The starting design is a 64-residue, three-helix minibinder that lies against a largely helical surface of ATP--cob(I)alamin adenosyltransferase from Gammaproteobacteria.

Target sequence: MLLNTTYFPLVWMQLGNAGIDTTDEGFATFEALLLREEPFVLLDADSAQREEREHAHEERKQLSLWMKRHKTALRTFVRGQINVEPDPARQACVRAFRPTFEAFWGYPLFVAASQEEAFKVADRLLAK

Starting binder sequence: MSEEEKERAIYELDERLEEMFKRYGVPPYLQRLLREYILMVAEADPIPTDEEAERIIRRALRLQ

Modelled complex:
């Protein structure tokens, strides 16, 4: 998984290149964001595509373990993650998972039906 | 728990998720999302019980 930090404090979660392991690069970018010690939000519009990749299990494992190690910093600086999900059925799944996600990762999970709605949520999260 | 024991337990949970998805009639496009979420927790913390996983699945279907 890669992060696009061009629009900081809006940080987009992106798919890596097919056939290239980008795990170390993605974690290094994430760590650099945390070292800035400034609040930001995560945006993910590619969840369905990420789920369909054959190697999702190993990436999930590495991400989950990394996030567990950095839970304190993530809780401090990540104001939330916003998943862009146009499909109402997928929106319901995100909402059903929110309590578990927040308890484990320390920051809140939101869902928006469009990118425009996601930006409105992000603005509210960053205004705190 | 050893790494091998955890990997086996996660594999067994994933197999039981398949049975739960069939039992509750979860559409395939939701199965991938729910699997990703449940297994993400299992990788980083105590493995969810079947009861905990079923609660997430039923809640997702209820909120449809």
């Amino acid at each position: 998984m890669l992060l696009n930090t061009t629009y900081f404090p809006l940080v987009w979660m992106q798919l890596g290149n097919a056939g290239i392991d980008t795990t170390d690069e993605g974690f290094a970018t994430f760590e650099a964001l945390l070292l800035r010690e400034e609040p930001f939000v995560l945006l993910d519009a590619d969840s369905a595509q990420r789920e369909e990749r054959e190697h999702a299990h190993e990436e999930r494992k590495q991400l989950s373990l990394w996030m567990k190690r950095h839970k304190t910093a993530l809780r401090t600086f990540v104001r939330g993650q916003i998943n862009v999900e146009p499909d109402p059925a997928r929106q319901a799944c995100v909402r059903a998972f929110r309590p578990t996600f927040e308890a484990f990762w320390g920051y809140p999970l939101f869902v928006a039906a469009s990118q425009e709605e996601a930006f409105k949520v992000a603005d509210r999260l960053l205004a705190k | 728990m050893s790494e091998e024991e955890k990997e086996r337990a996660i594999y067994e949970l994933d197999e039981r998720l398949e049975e739960m998805f069939k039992r509750y009639g979860v559409p395939p496009y939701l199965q991938r999302l729910l699997r990703e979420y449940i297994l993400m927790v299992a990788e980083a913390d105590p493995i969810p019980t079947d009861e905990e996983a079923e609660r997430i699945i039923r809640r997702a279907l209820r909120l449809q």

The binder's second helix supplies most of the interface. Its L30, L33, L34, Y37 and V41 cover a hydrophobic patch around target C93, V94 and F97, while its E36, L39, M40 and E43 face the basic target pair R60 and K61. The first helix adds salt bridges to target K61, and the third rests near target A92 and A96. All structures and outcomes here come from computational models, and none has been measured. Each round alters the best design so far, called the baseline.

Round 1 makes L34F in the second helix, where the leucine touches target C93. The variant is predicted to match the baseline, which stays in place. Phenylalanine meets the same cysteine, suggesting that the larger ring finds little extra surface to bury.

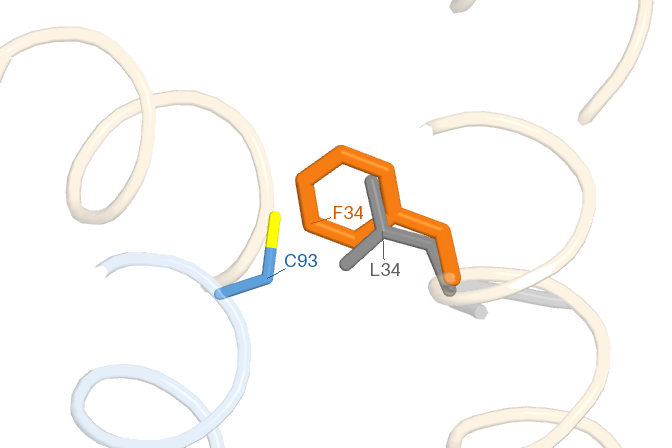
L34F beside target C93, with the old side chain in gray, the new one in orange and target residues in blue. Throughout, dashed lines are the polar contacts of just the one model drawn; the text goes by what most predictions agree on, which may be fewer bonds.

Round 2 tests D45I in the loop after the second helix, where aspartate lies against target F104. The modelled complex is likely no tighter or looser than before, and the edit is dropped. Isoleucine keeps that contact, and binder E43 gains a hydrogen bond to target H57. A nonpolar partner for the aromatic ring apparently adds little from this loop.

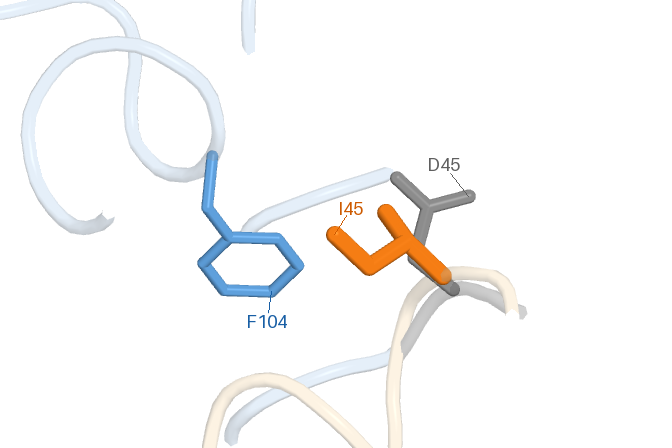
D45I shown with target F104.

Round 3 introduces L33W at a second-helix leucine that contacts target E51, R90 and C93. Carrying it, the binder is expected to bind about as strongly as the baseline, so leucine stays. Tryptophan hydrogen-bonds to target E51 and reaches V94 and F97, but the binder shifts and gives up contacts elsewhere, which may cancel the gains.

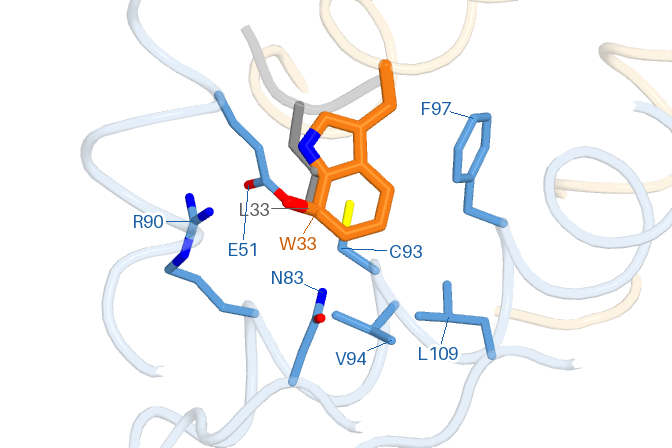
L33W among target E51, R90, C93, V94 and F97.

Round 4 makes E43L near the end of the second helix, where glutamate rests against target K61. Applied to the baseline, the edit is predicted to disfavor binding and is discarded. No reliable bound arrangement emerges, so new contacts cannot be assigned. Replacing an acid with a small hydrocarbon beside a basic surface is one possible cost.

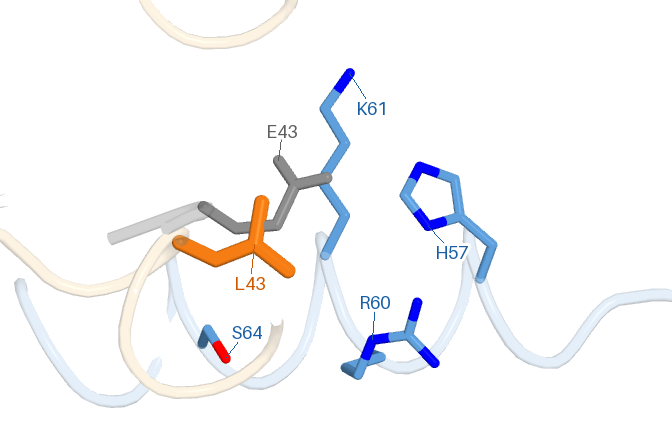
E43L with target H57, R60, K61 and S64.

Round 5 tries E43I on the same glutamate beside target K61. This variant is predicted to underperform the baseline and is also set aside. Its placement on the target is again uncertain, but the two rounds together suggest that branched aliphatic side chains suit this position poorly.

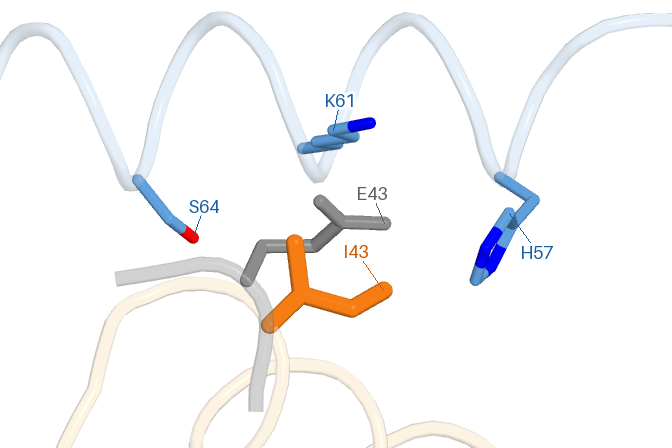
E43I with target H57, K61 and S64.

Round 6 moves to the first helix with E7D, shortening a glutamate that forms a salt bridge with target K61. The predicted complex is about as tight as the baseline's, and glutamate is retained. Aspartate preserves the bridge and adds a hydrogen bond to target H57, so either acid seems able to serve here.

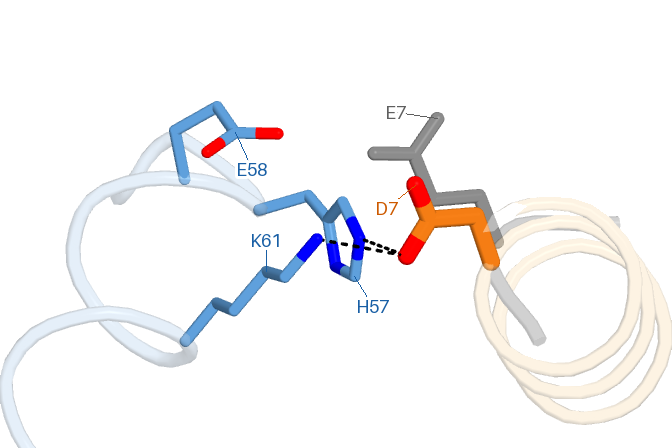
E7D near target H57, E58 and K61.

Round 7 tests E3Q, neutralizing the other first-helix glutamate paired with target K61. With this edit the binder is probably no different in predicted strength, and the baseline stands. Glutamine only grazes the lysine, which implies that the lost salt bridge contributes little.

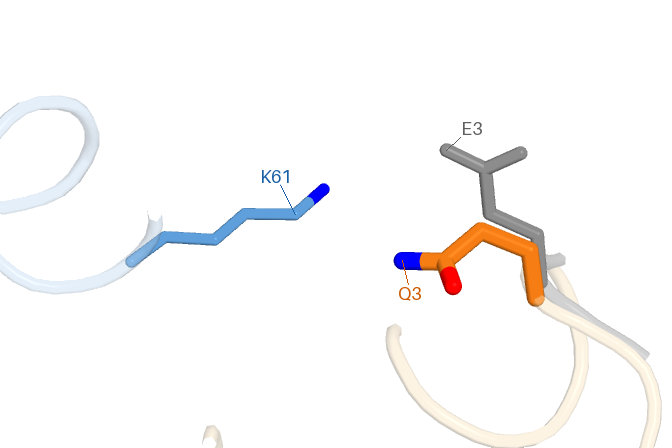
E3Q beside target K61.

Round 8 replaces that same partner of target K61 with an aromatic residue, E3W. The edit is computed to be neutral for binding and is not kept. Tryptophan lies against the lysine, while binder E7 and E43 gain hydrogen bonds to target H57. With acid, amide and indole faring alike, binder position 3 appears permissive.

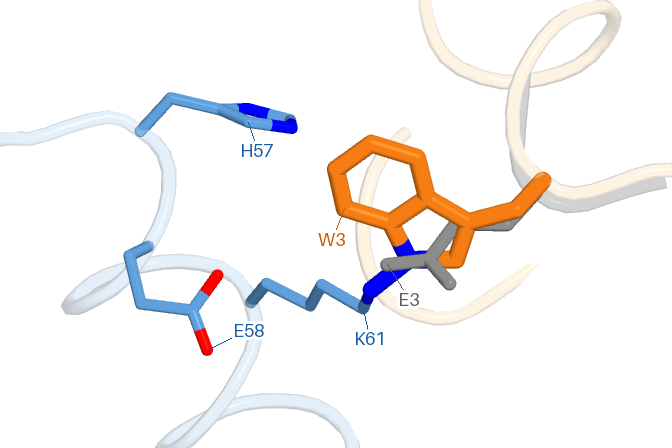
E3W near target H57, E58 and K61.

Round 9 makes E43W at the second-helix glutamate that leans on target K61. The variant is predicted to outperform the baseline and takes its place. Tryptophan still contacts the lysine, but the binder repositions: its Y11 meets target H57, its Y29 meets target C93 and its L33 meets target F97, while its E7 loses the salt bridge. A broad indole may lie along a lysine better than leucine or isoleucine can, although the benefit could also come from the new seating.

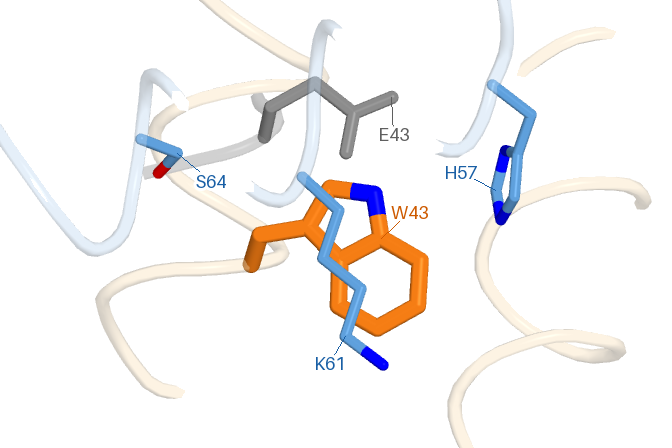
E43W with target H57, K61 and S64.

Round 10 introduces E36F in the middle of the second helix, where glutamate now hydrogen-bonds to target H55 and forms a salt bridge with target R60. The modelled complex is likely looser than the baseline's, and the edit is rejected. The binder cannot be placed with confidence. Phenylalanine can form neither of those polar interactions, a plausible reason for the decline.

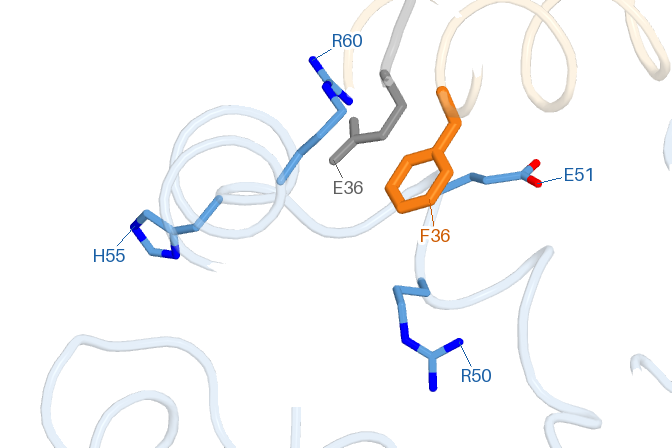
E36F among target R50, E51, H55 and R60.

Round 11 tests I10W at a first-helix residue with no consistent target contact. Carrying it, the binder is predicted to be weaker than the baseline, so isoleucine remains. Tryptophan reaches target H57, but binder M40 and A44 lose packing against target S64 and K68, respectively. The added bulk may disturb how the second helix sits.

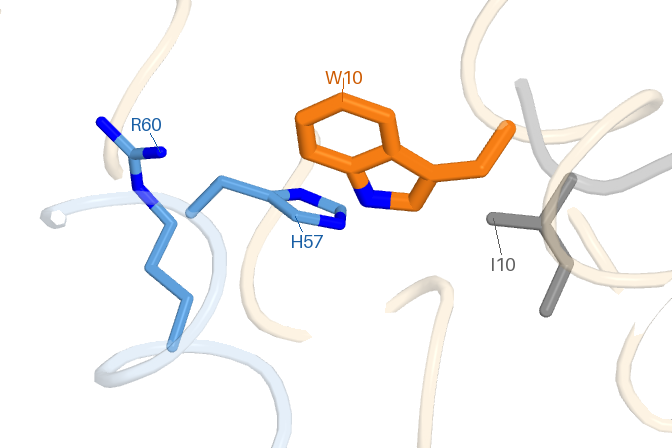
I10W near target H57 and R60.

Round 12 makes E36D, shortening the acid that engages target H55 and R60. Applied to the baseline, it is predicted to favor binding and is carried forward. Aspartate keeps both the hydrogen bond and the salt bridge, and binder R35 comes to rest against target R60. A shorter side chain may hold the same partners while sacrificing less conformational freedom.

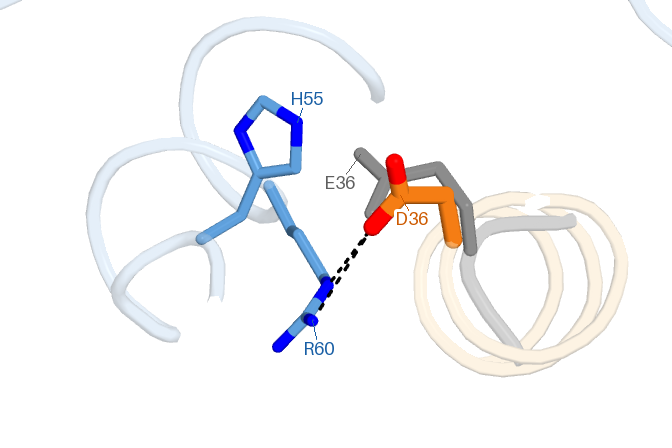
E36D with target H55 and R60.

Round 13 introduces Y37H at the next second-helix position, where tyrosine contacts target F97, T100 and F104. The variant is predicted to outperform the baseline by a wide margin and replaces it. Histidine sits among target F97, F101 and F104 and hydrogen-bonds to target W105. The smaller ring probably fits this aromatic pocket better while offering a nitrogen to pair with the tryptophan.

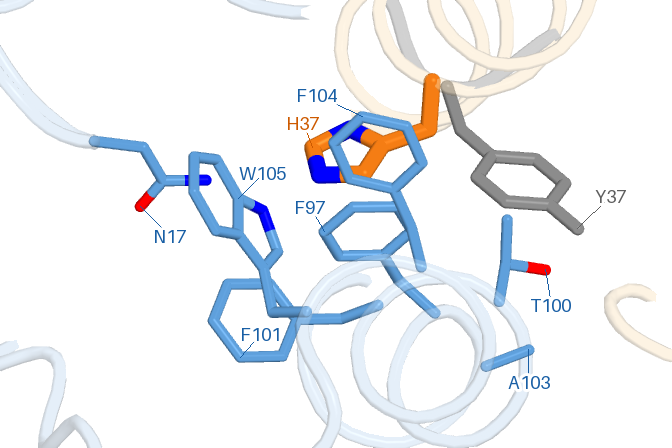
Y37H among target F97, T100, F101, F104 and W105.

Round 14 tests V41R one helical turn farther along, where valine touches target F104. The modelled complex is likely tighter than the baseline's, and the edit is adopted. Arginine makes only glancing contact with that phenylalanine and gains no new partner, so the contacts do not explain the improvement.

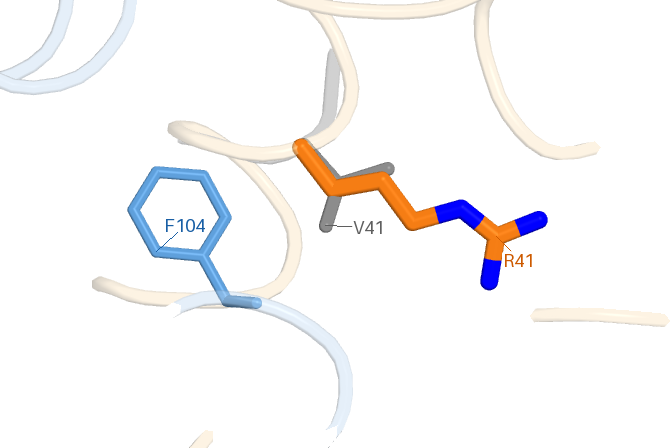
V41R beside target F104.

Round 15 makes W43D, exchanging the indole that lies against target K61 for a short acid. With it, the binder is expected to be far weaker than the baseline, and tryptophan stays. Aspartate still touches the lysine and forms a salt bridge with target R60, but binder D36 loses its own bridge to that arginine and binder Y11 leaves target H57. The new charge pair seems merely to displace an existing one, at the price of a large packing surface.

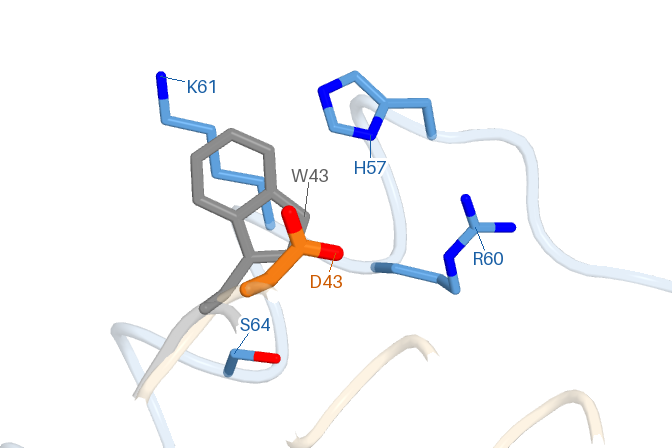
W43D with target H57, R60, K61 and S64.

Round 16 combines D14E+R32Y+Q64L. In the binder's first helix, D14 hydrogen-bonds to target H57. In the second, R32 touches target E52 and E54 but lies near the like charge of target R90, and at the binder's C-terminus Q64 contacts target A92. The set is predicted to favor binding and becomes the baseline.

Binder E14 only brushes target R60, whereas binder Y32 hydrogen-bonds to the backbone of target R50 and lies against E51 and E54. Binder L64 spreads over target A92, C93 and A96. Relief of charge repulsion and wider nonpolar contact are both plausible contributions, but no single edit can be credited.

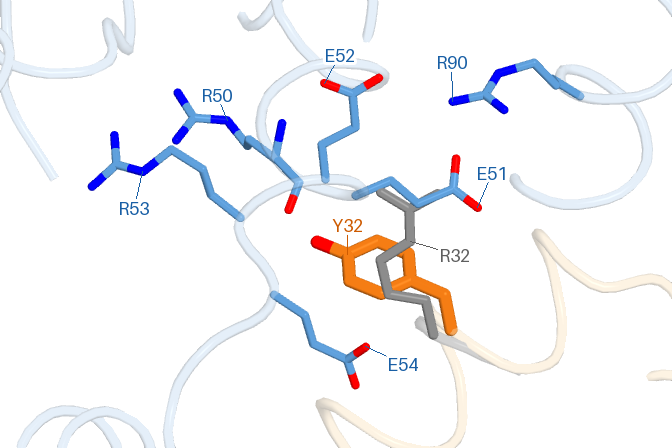
R32Y among target R50, E51, E52, E54 and R90.

Round 17 tries E14Y on the first-helix glutamate that scarcely reaches target R60. The variant is predicted to match the baseline and is not retained. Tyrosine finds no lasting partner on the target, suggesting that this position now lies at the margin of the interface.

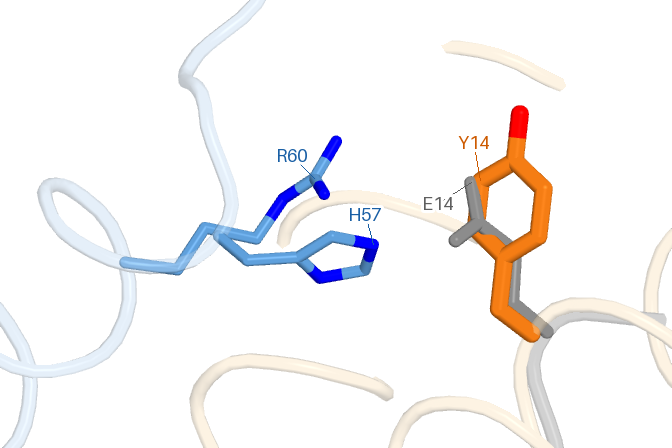
E14Y with target H57 and R60.

Round 18 makes L30Q early in the second helix, where leucine covers target C93, A96 and F97. The computed complex is likely about as tight as the baseline's, so leucine is kept. Glutamine retains only the cysteine contact but hydrogen-bonds to that residue's backbone, and binder R59 gains a hydrogen bond to target T100. These polar gains may offset the lost packing.

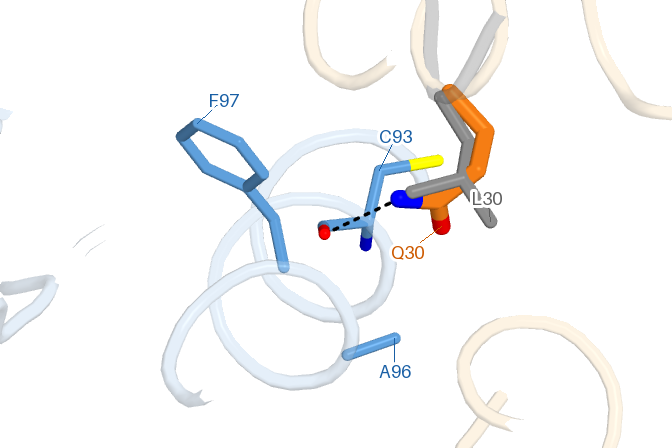
L30Q beside target C93, A96 and F97.

Round 19 combines D36Y+M40E+A44L along the second helix. Binder D36 pairs with target H55 and R60, binder M40 lies against target R60, L63 and F104, and binder A44 makes backbone hydrogen bonds with target S64 and K68. Carrying all three edits, the binder is predicted to be far weaker than the baseline, and the set is rejected.

The tyrosine touches target R60 without either polar bond, the glutamate sits against target S64 and W105, and the leucine contacts target S64, K68 and F104 without the backbone bonds. Lost polar pairing, a charge in a partly nonpolar site and crowding at the helix end could each contribute, and their effects cannot be separated.

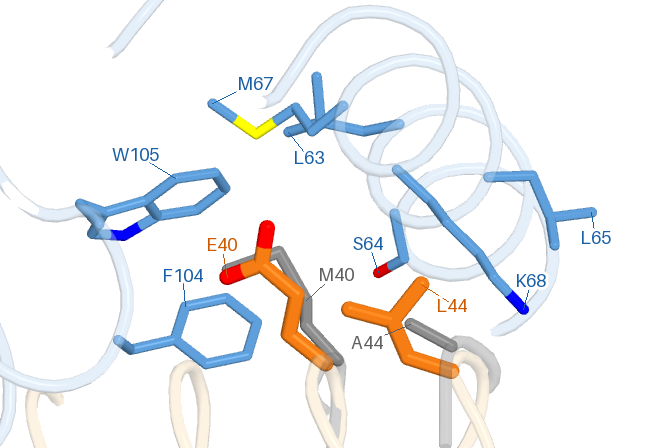
M40E and A44L among target L63, S64, K68, F104 and W105.

The best design overall is the baseline established in round 16. It carries D14E+R32Y+E36D+Y37H+V41R+E43W+Q64L, has a confidently modelled interface and is predicted to bind far better than the starting design.

Final binder sequence: MSEEEKERAIYELEERLEEMFKRYGVPPYLQYLLRDHILMRAWADPIPTDEEAERIIRRALRLL

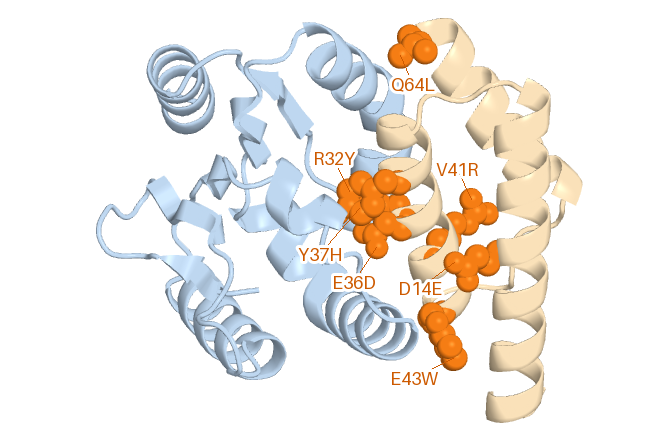
The whole final complex, with the target in pale blue, the binder in pale orange and side chains that differ from the start as orange spheres.

Against this target, the predictions favor a binder whose second helix matches several kinds of surface. The strongest single gain comes from histidine at binder position 37, a compact ring able to hydrogen-bond within the pocket of target F97, F101, F104 and W105. Binder position 36 prefers an acid, especially aspartate, facing target H55 and R60, and binder position 43 prefers tryptophan against target H57, R60 and K61. Arginine is favored over valine at binder position 41, for reasons that remain unclear.

Around these, binder Y29, L30 and L33 cover the patch at target C93, while binder M40 and A44 hold the helix end near target S64. Keeping those last two residues, like choosing tyrosine at binder position 32 and leucine at 64, is supported only by combined edits. Binder positions 3, 7, 14, 30, 33, 34 and 45 accept the single substitutions tried with little predicted change. The predictions argue against leucine, isoleucine or aspartate at binder position 43, an aromatic ring in place of the acid at 36, and tryptophan at 10. More generally, they favor judging each new contact together with whatever it displaces elsewhere on the interface.